# Mutating a nanobody against a cold shock domain protein

The target is a cold shock domain-containing protein from Alphaproteobacteria.

Target sequence: MTTGTVKYVGPDGGWGFISRDDKQPKMFVHISEEQAAGFDEIVKGQRWAFTLKTTEDGRTSATDLKWIG

Starting nanobody, numbered sequentially along the chain: QVQLQESGGGLVQAGGSLRLSCAASGNIDSIFWTGWYRQAPGKERELVASILSIGSTRYADSVKGRFTISRDNAKNTVYLQMNSLKPEDTAVYYCAALVIDGDGYDVDDSDVTIYWGQGTQVTVSS

The predicted pose of the binder on its target:
Amino acid sequence: MTTGTVKYVGPDGGWGFISRDDKQPKMFVHISEEQAAGFDEIVKGQRWAFTLKTTEDGRTSATDLKWIG
Amino acid sequence: QVQLQESGGGLVQAGGSLRLSCAASGNIDSIFWTGWYRQAPGKERELVASILSIGSTRYADSVKGRFTISRDNAKNTVYLQMNSLKPEDTAVYYCAALVIDGDGYDVDDSDVTIYWGQGTQVTVSS
């Protein structure tokens, strides 16, 4: 389980980047993951616990979001 | 550096269709996200459709069901298919490509560069 803070939200509101507390490279998150956790939009400052998944293009992204602040 | 060239604009009757193209050149492998914006006279530029490098798409409510964004990777071109056009779709349409610099620990606005095309006019007459 990895934790971090949303620091960037894309122009369409459909994705963002999480700065990880463990100082590993930033983590992509798609709005569908936030919606699965019960949130309608990605907002800077959101704090999440999450796991990593590999998307079909070989990129790593955040999944299984759990709200922590 | 990324260069973008829009094409496909023009004059069309209401109810008609146009397909816009956004051809990318330069450091095209770095493009993370591509969007189509439009700007009507006296209005703010608004995002109408977008596509992530991973293929996910989003649309403004005003164009859902009428516009489709797609990408042809062999041609490095993003398309906007516009169907059922209305006079209120009249605008200059701009392609934008978003590049994110590096794999750093943090991201802020200085890590993101947006490249713009010069625009293509779409005019829908009633």

Every structure and binding outcome here is a computed prediction, and nothing has been measured.

## I54L+L98S

What does I54L+L98S do to the starting design? Predicted affinity falls sharply. In the binder's CDR2, Ile54 rests on the target's Phe28, whereas leucine lies against the target's Thr55 and Asp57. In CDR3, Leu98 covers the target's Pro11 and Trp15, while serine only grazes Pro11. Losing hydrophobic cover is a plausible cause, though the two mutations cannot be separated.

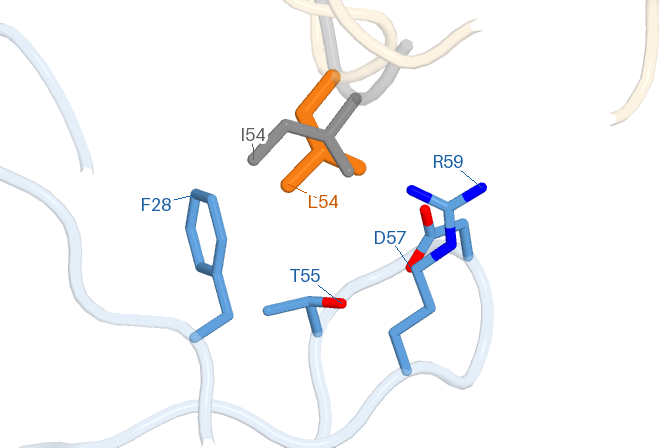
I54L near the target's Phe28, Thr55, Asp57 and Arg59, with the old side chain gray, the new one orange and target residues blue. Only one of the repeated predictions is pictured each time, with dashes for its possible hydrogen bonds; the discussion ignores those that don't recur across predictions.

## Y105P+V107L

How does the starting design respond to Y105P+V107L in CDR3? Predicted binding is improved. Tyr105 lies along the target's Lys23, Gln24 and Pro25, with a backbone hydrogen bond to Ser19; proline keeps only Lys23. Leu107 meets the target's Tyr8, Phe17 and Lys26, as valine does, and the binder's Gly104 gains a backbone hydrogen bond to Lys26.

Proline may steady the loop while leucine fills its site better, but the credit belongs to the pair. This becomes the best design so far, and both mutations carry forward.

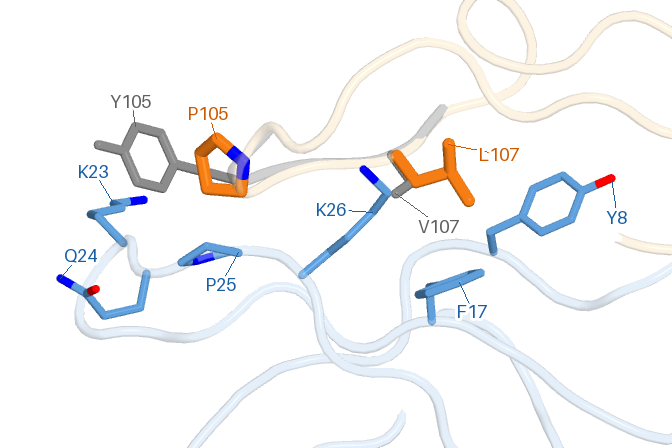
Y105P+V107L with the target's Tyr8, Phe17 and Lys23 through Lys26.

## I54V+S56N

Does I54V+S56N in CDR2 make a difference? Predicted binding is essentially unchanged from the best design so far. Ile54 now contacts the target's Phe28 and Arg59, while the shorter valine merely brushes Asp57 and Arg59. Asn56 touches the target's His30 without serine's hydrogen bond. The lost contacts appear to cost little, and neither mutation is kept.

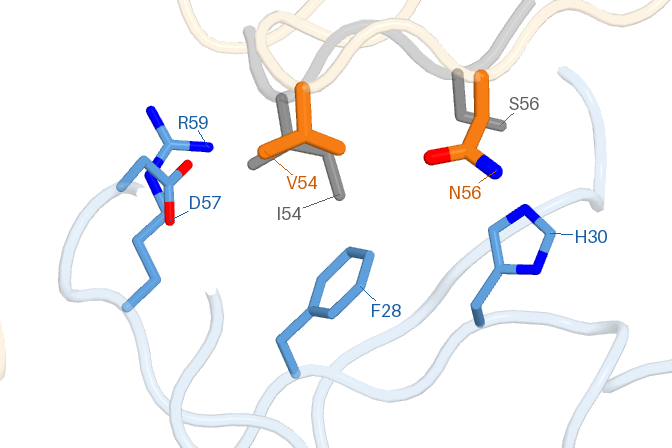
I54V+S56N with the target's Phe28, His30, Asp57 and Arg59.

## P105D+L107V

What happens with P105D+L107V? The variant is predicted to bind more weakly than the best design so far. Asp105 stays against the target's Lys23 and restores the backbone bond to Ser19, and Val107 has the same neighbors as leucine. However, the binder's Gly104 loses its recently gained bond to the target's Lys26, suggesting that the loop sits better with proline and leucine, which both stay.

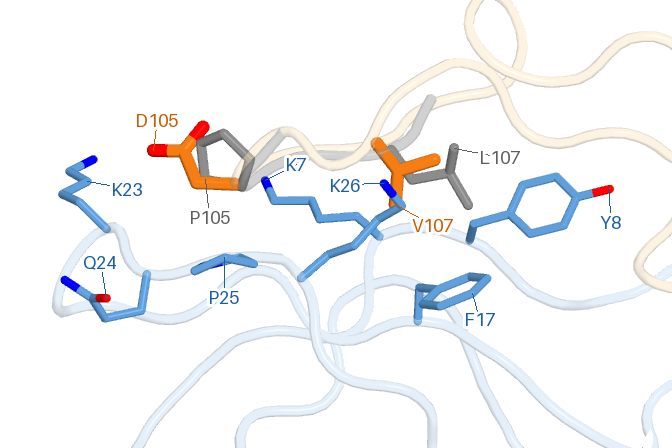
P105D+L107V with the target's Tyr8, Phe17, Lys23, Lys26 and nearby residues.

## L107Y+D109V

How does L107Y+D109V fare? Predicted affinity decreases, so the pair is dropped. Tyr107 lies against the target's Lys7 and Tyr8, giving up leucine's contacts with Phe17 and Lys26. Val109 loses aspartate's salt bridge to the target's Lys44 and finds no lasting partner. The binder's Pro105 gains a backbone bond to the target's Ser19, while Gly104 loses one to Lys26. Tyrosine may be too bulky for leucine's site, though either mutation could be responsible.

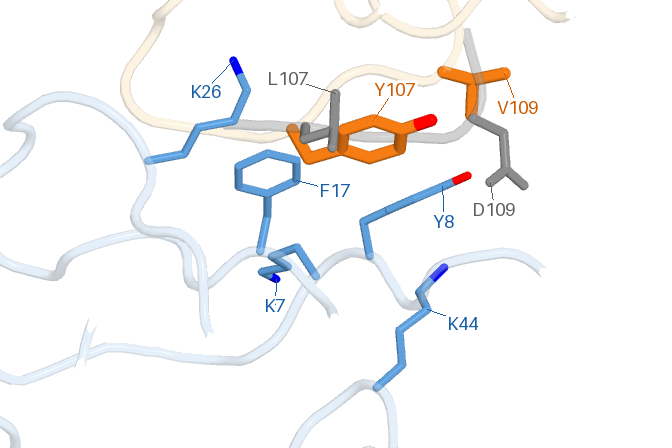
L107Y+D109V with the target's Lys7, Tyr8, Phe17, Lys26 and Lys44.

## S50G

What does S50G do in CDR2? Predicted affinity holds about level. Ser50 hydrogen-bonds to the target's Asp12, which glycine hardly reaches. The binder's Arg58 picks up the target's Gly13, and Leu107 loses Phe17. The serine bond looks dispensable, perhaps because the binder's Trp33 and Arg58 also hold Asp12. With nothing gained, serine stays.

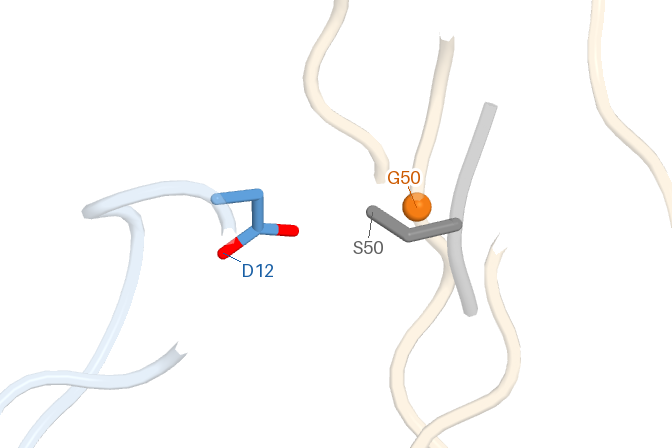
S50G beside the target's Asp12.

## S50Y

What about S50Y at the same position? It is predicted to impair binding severely. The variant cannot be placed reliably on the target, so its contacts are unknown. Serine fits beside the target's Asp12, and a large ring may simply lack room there. The best design so far keeps Ser50.

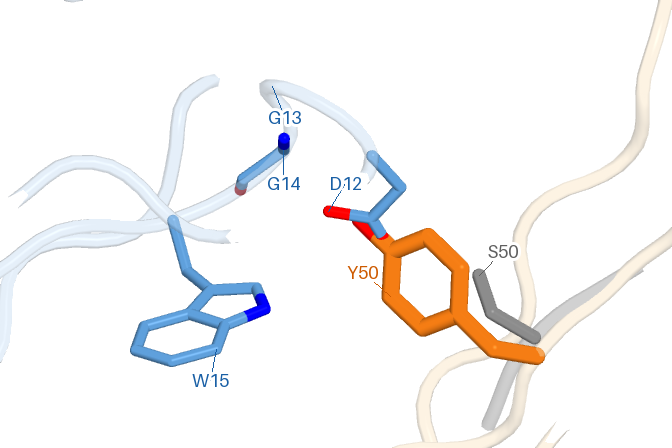
S50Y laid onto the earlier design's pose, with the target's Asp12, Gly13, Gly14 and Trp15.

## I54F

How does I54F affect the binder? Predicted affinity rises. Phenylalanine contacts the target's Phe28 and Arg59, just as isoleucine does, although the binder's Ser53 loses a hydrogen bond to Arg59. An aromatic ring can pair with another ring and with arginine's flat, charged tip, which may explain the gain. Phe54 joins Pro105 and Leu107 in the best design so far.

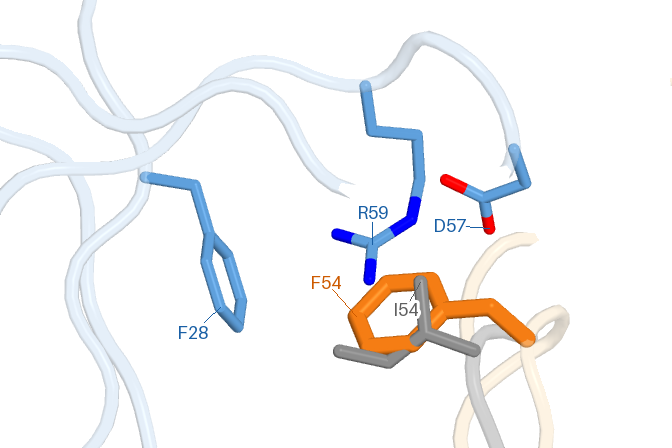
I54F with the target's Phe28, Asp57 and Arg59.

## D109Q

What follows from D109Q in CDR3? Predicted binding stays much the same. The binder trades Asp109's salt bridge with the target's Lys44 for a glutamine contact with Tyr8. Either the new contact compensates or the bridge contributes little, as is common for charge pairs exposed to water. Aspartate is retained.

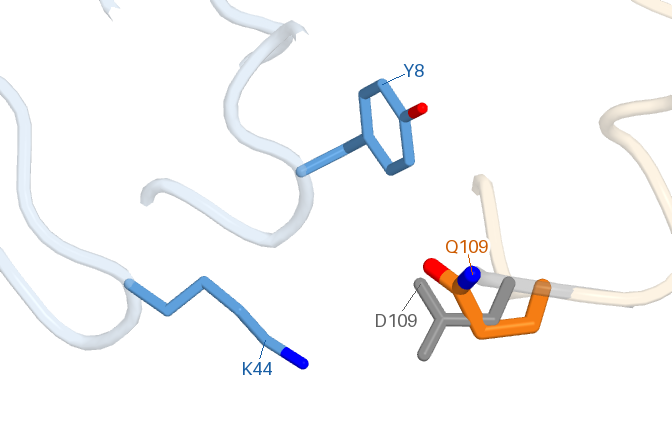
D109Q with the target's Tyr8 and Lys44.

## F32H+G104D

Where does F32H+G104D leave the design? Predicted binding is reduced, and neither mutation is kept. In CDR1, Phe32 sits against the target's Trp15, Phe17 and Phe28; histidine reaches the same rings but is smaller and more polar. Asp104 loses glycine's backbone hydrogen bonding to the target's Lys26 and scarcely meets it, despite their opposite charges. Poorer aromatic packing and a disturbed loop could each contribute.

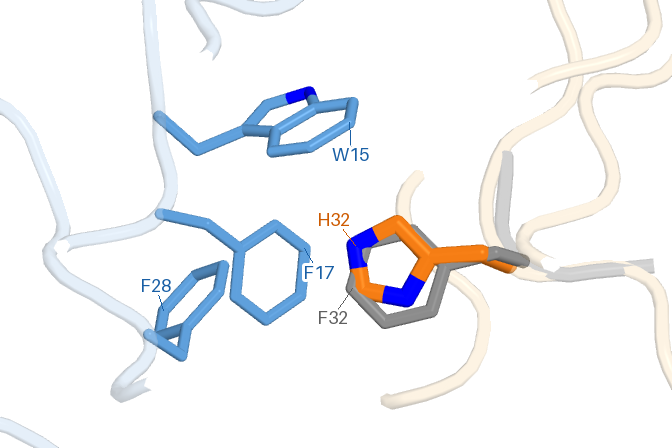
F32H with the target's Trp15, Phe17 and Phe28.

## S50T+F54R

What is the effect of S50T+F54R? Predicted affinity drops. Thr50 preserves serine's hydrogen bond to the target's Asp12, though the binder's Arg58 no longer rests against that residue. Arg54 keeps phenylalanine's neighbors, the target's Phe28 and Arg59, and bonds to the backbone of Thr60, but it brings a positive charge close to Arg59. Repulsion is a reasonable suspect, although threonine may share the blame. Both mutations are discarded.

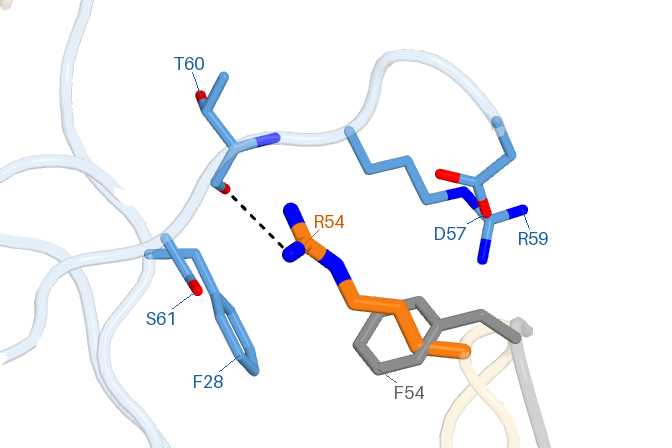
F54R with the target's Phe28, Asp57, Arg59, Thr60 and Ser61.

## F32V+D109W

How does the binder take F32V+D109W? It is predicted to bind far more weakly, and the pair is dropped. Where Phe32 spans the target's Trp15, Phe17 and Phe28, valine only skims Trp15. Trp109 exchanges the salt bridge to the target's Lys44 for contact with Tyr8. Glutamine makes that exchange without penalty, so losing Phe32 is the likelier cause, though tryptophan's bulk is not tested alone.

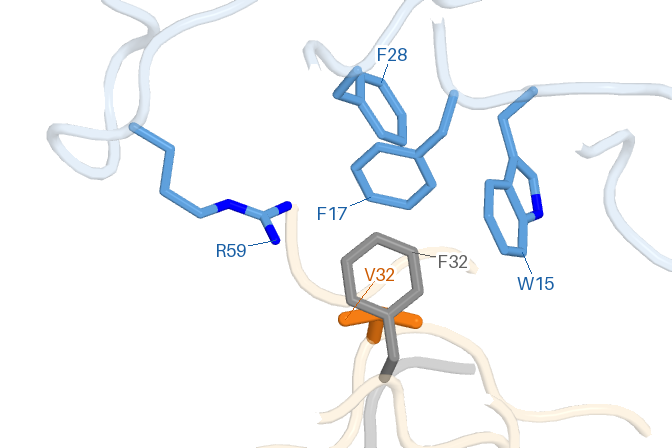
F32V with the target's Trp15, Phe17, Phe28 and Arg59.

## F54L

What does F54L do on its own? Predicted affinity decreases. Leucine still contacts the target's Phe28 and Arg59, so the list of neighbors does not explain the loss. Phenylalanine now outperforms both isoleucine and leucine in single substitutions, suggesting that its broad, flat ring offers more than hydrophobicity alone. Phe54 stays.

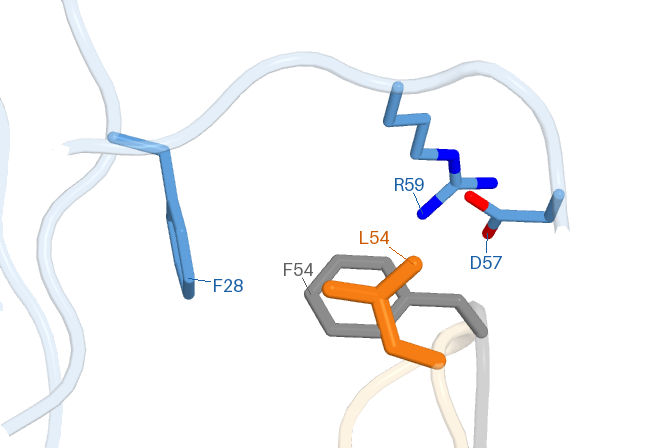
F54L with the target's Phe28, Asp57 and Arg59.

## S50Y with Phe54 present

How does S50Y behave now that the binder carries Phe54? Predicted binding is greatly reduced. Serine contacts only the target's Asp12, while tyrosine lies against Pro11, Asp12 and Trp15, hydrogen-bonding to the last two. The binder's Arg58 gains a salt bridge to Asp12, and its Leu47 and Leu98 reach the target's Pro11 and Tyr8, respectively.

However, the binder's Trp33 loses its hydrogen bond and packing with Asp12, and Leu52 leaves the target's Phe28. The ring seems to force a rearrangement that the new contacts cannot repay, so Ser50 remains.

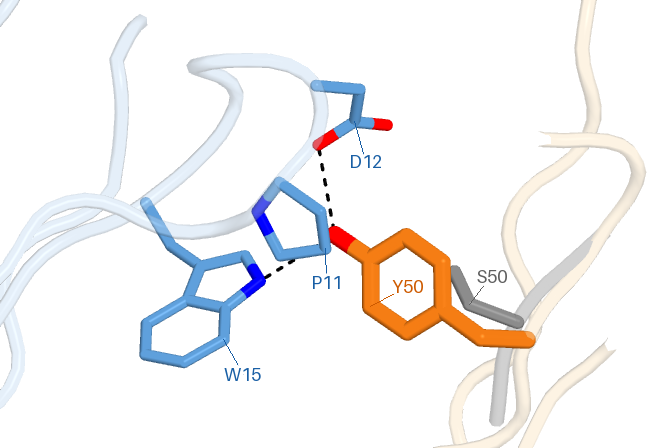
S50Y with the target's Pro11, Asp12 and Trp15, the old binder laid onto the new pose.

## L98F+G104R

What comes of L98F+G104R in CDR3? Predicted affinity falls steeply. Phe98 keeps leucine's contact with the target's Pro11 but loses Trp15. Arg104 retains the backbone-to-backbone bond with the target's Lys26 but loses glycine's additional bond to that residue. A poorly fitting ring, a less accommodating loop or both may be responsible, and neither mutation is kept.

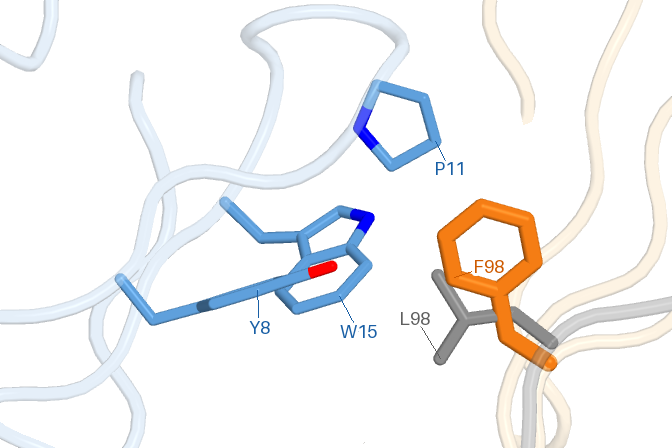
L98F with the target's Tyr8, Pro11 and Trp15.

## D103G+D106T

Does D103G+D106T shift anything? Predicted binding is about the same. Asp103 only brushes the target's Pro25 and Lys26, and glycine similarly grazes Lys26. Thr106 preserves aspartate's hydrogen bond to the target's Ser19. Neither negative charge seems essential, and the best design so far stands.

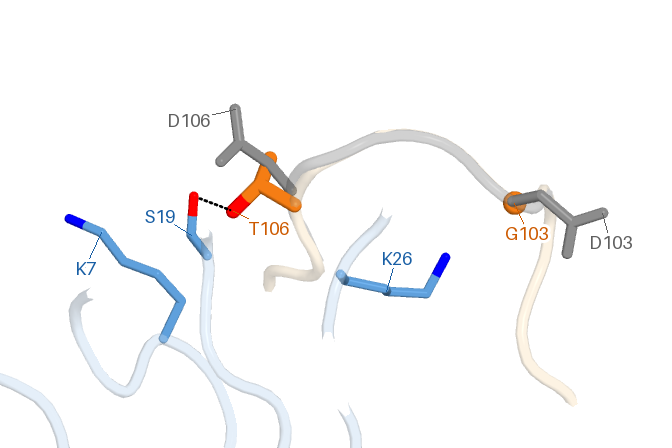
D103G+D106T with the target's Lys7, Ser19 and Lys26.

## The resulting design

The overall best carries I54F+Y105P+V107L. It is predicted to bind much more tightly than the starting nanobody, with a confidently modelled interface.

Final sequence: QVQLQESGGGLVQAGGSLRLSCAASGNIDSIFWTGWYRQAPGKERELVASILSFGSTRYADSVKGRFTISRDNAKNTVYLQMNSLKPEDTAVYYCAALVIDGDGPDLDDSDVTIYWGQGTQVTVSS

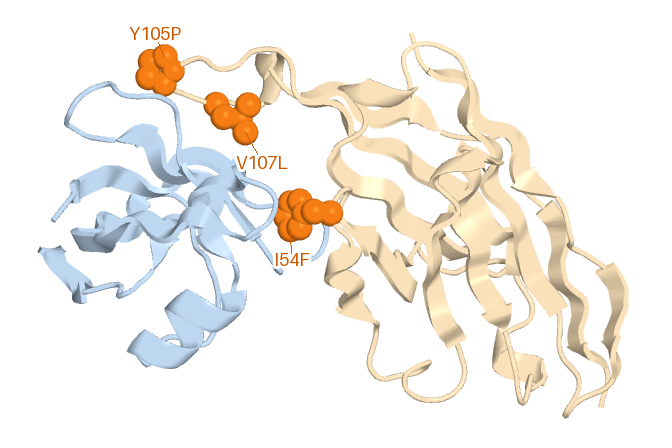
The whole final complex, target pale blue and binder pale orange, with side chains that differ from the start as orange spheres.

## What this target wants from a binder

The predictions favor hydrophobic cover over the target's aromatic patch of Tyr8, Trp15, Phe17 and Phe28. On the binder, that means phenylalanine at 32, leucine at 98 and 107, and support from Trp33, Leu52, Ile100 and Val112. The clearest single preference is phenylalanine at 54, against the target's Phe28 and Arg59.

Around the target's Asp12, they favor a small residue at binder position 50, serine or glycine, leaving Trp33 and Arg58 to make their hydrogen bonds. In CDR3, they favor Pro105 together with Leu107, and Gly104 for backbone bonding to the target's Lys26. Binder positions 56, 103, 106 and 109 appear more forgiving.

The predictions argue against tyrosine at 50 and leucine at 54. Paired mutations also caution, less conclusively, against a smaller or polar residue at 32, serine or phenylalanine at 98, replacing Gly104, tyrosine at 107, and a positive charge at 54 beside the target's Arg59.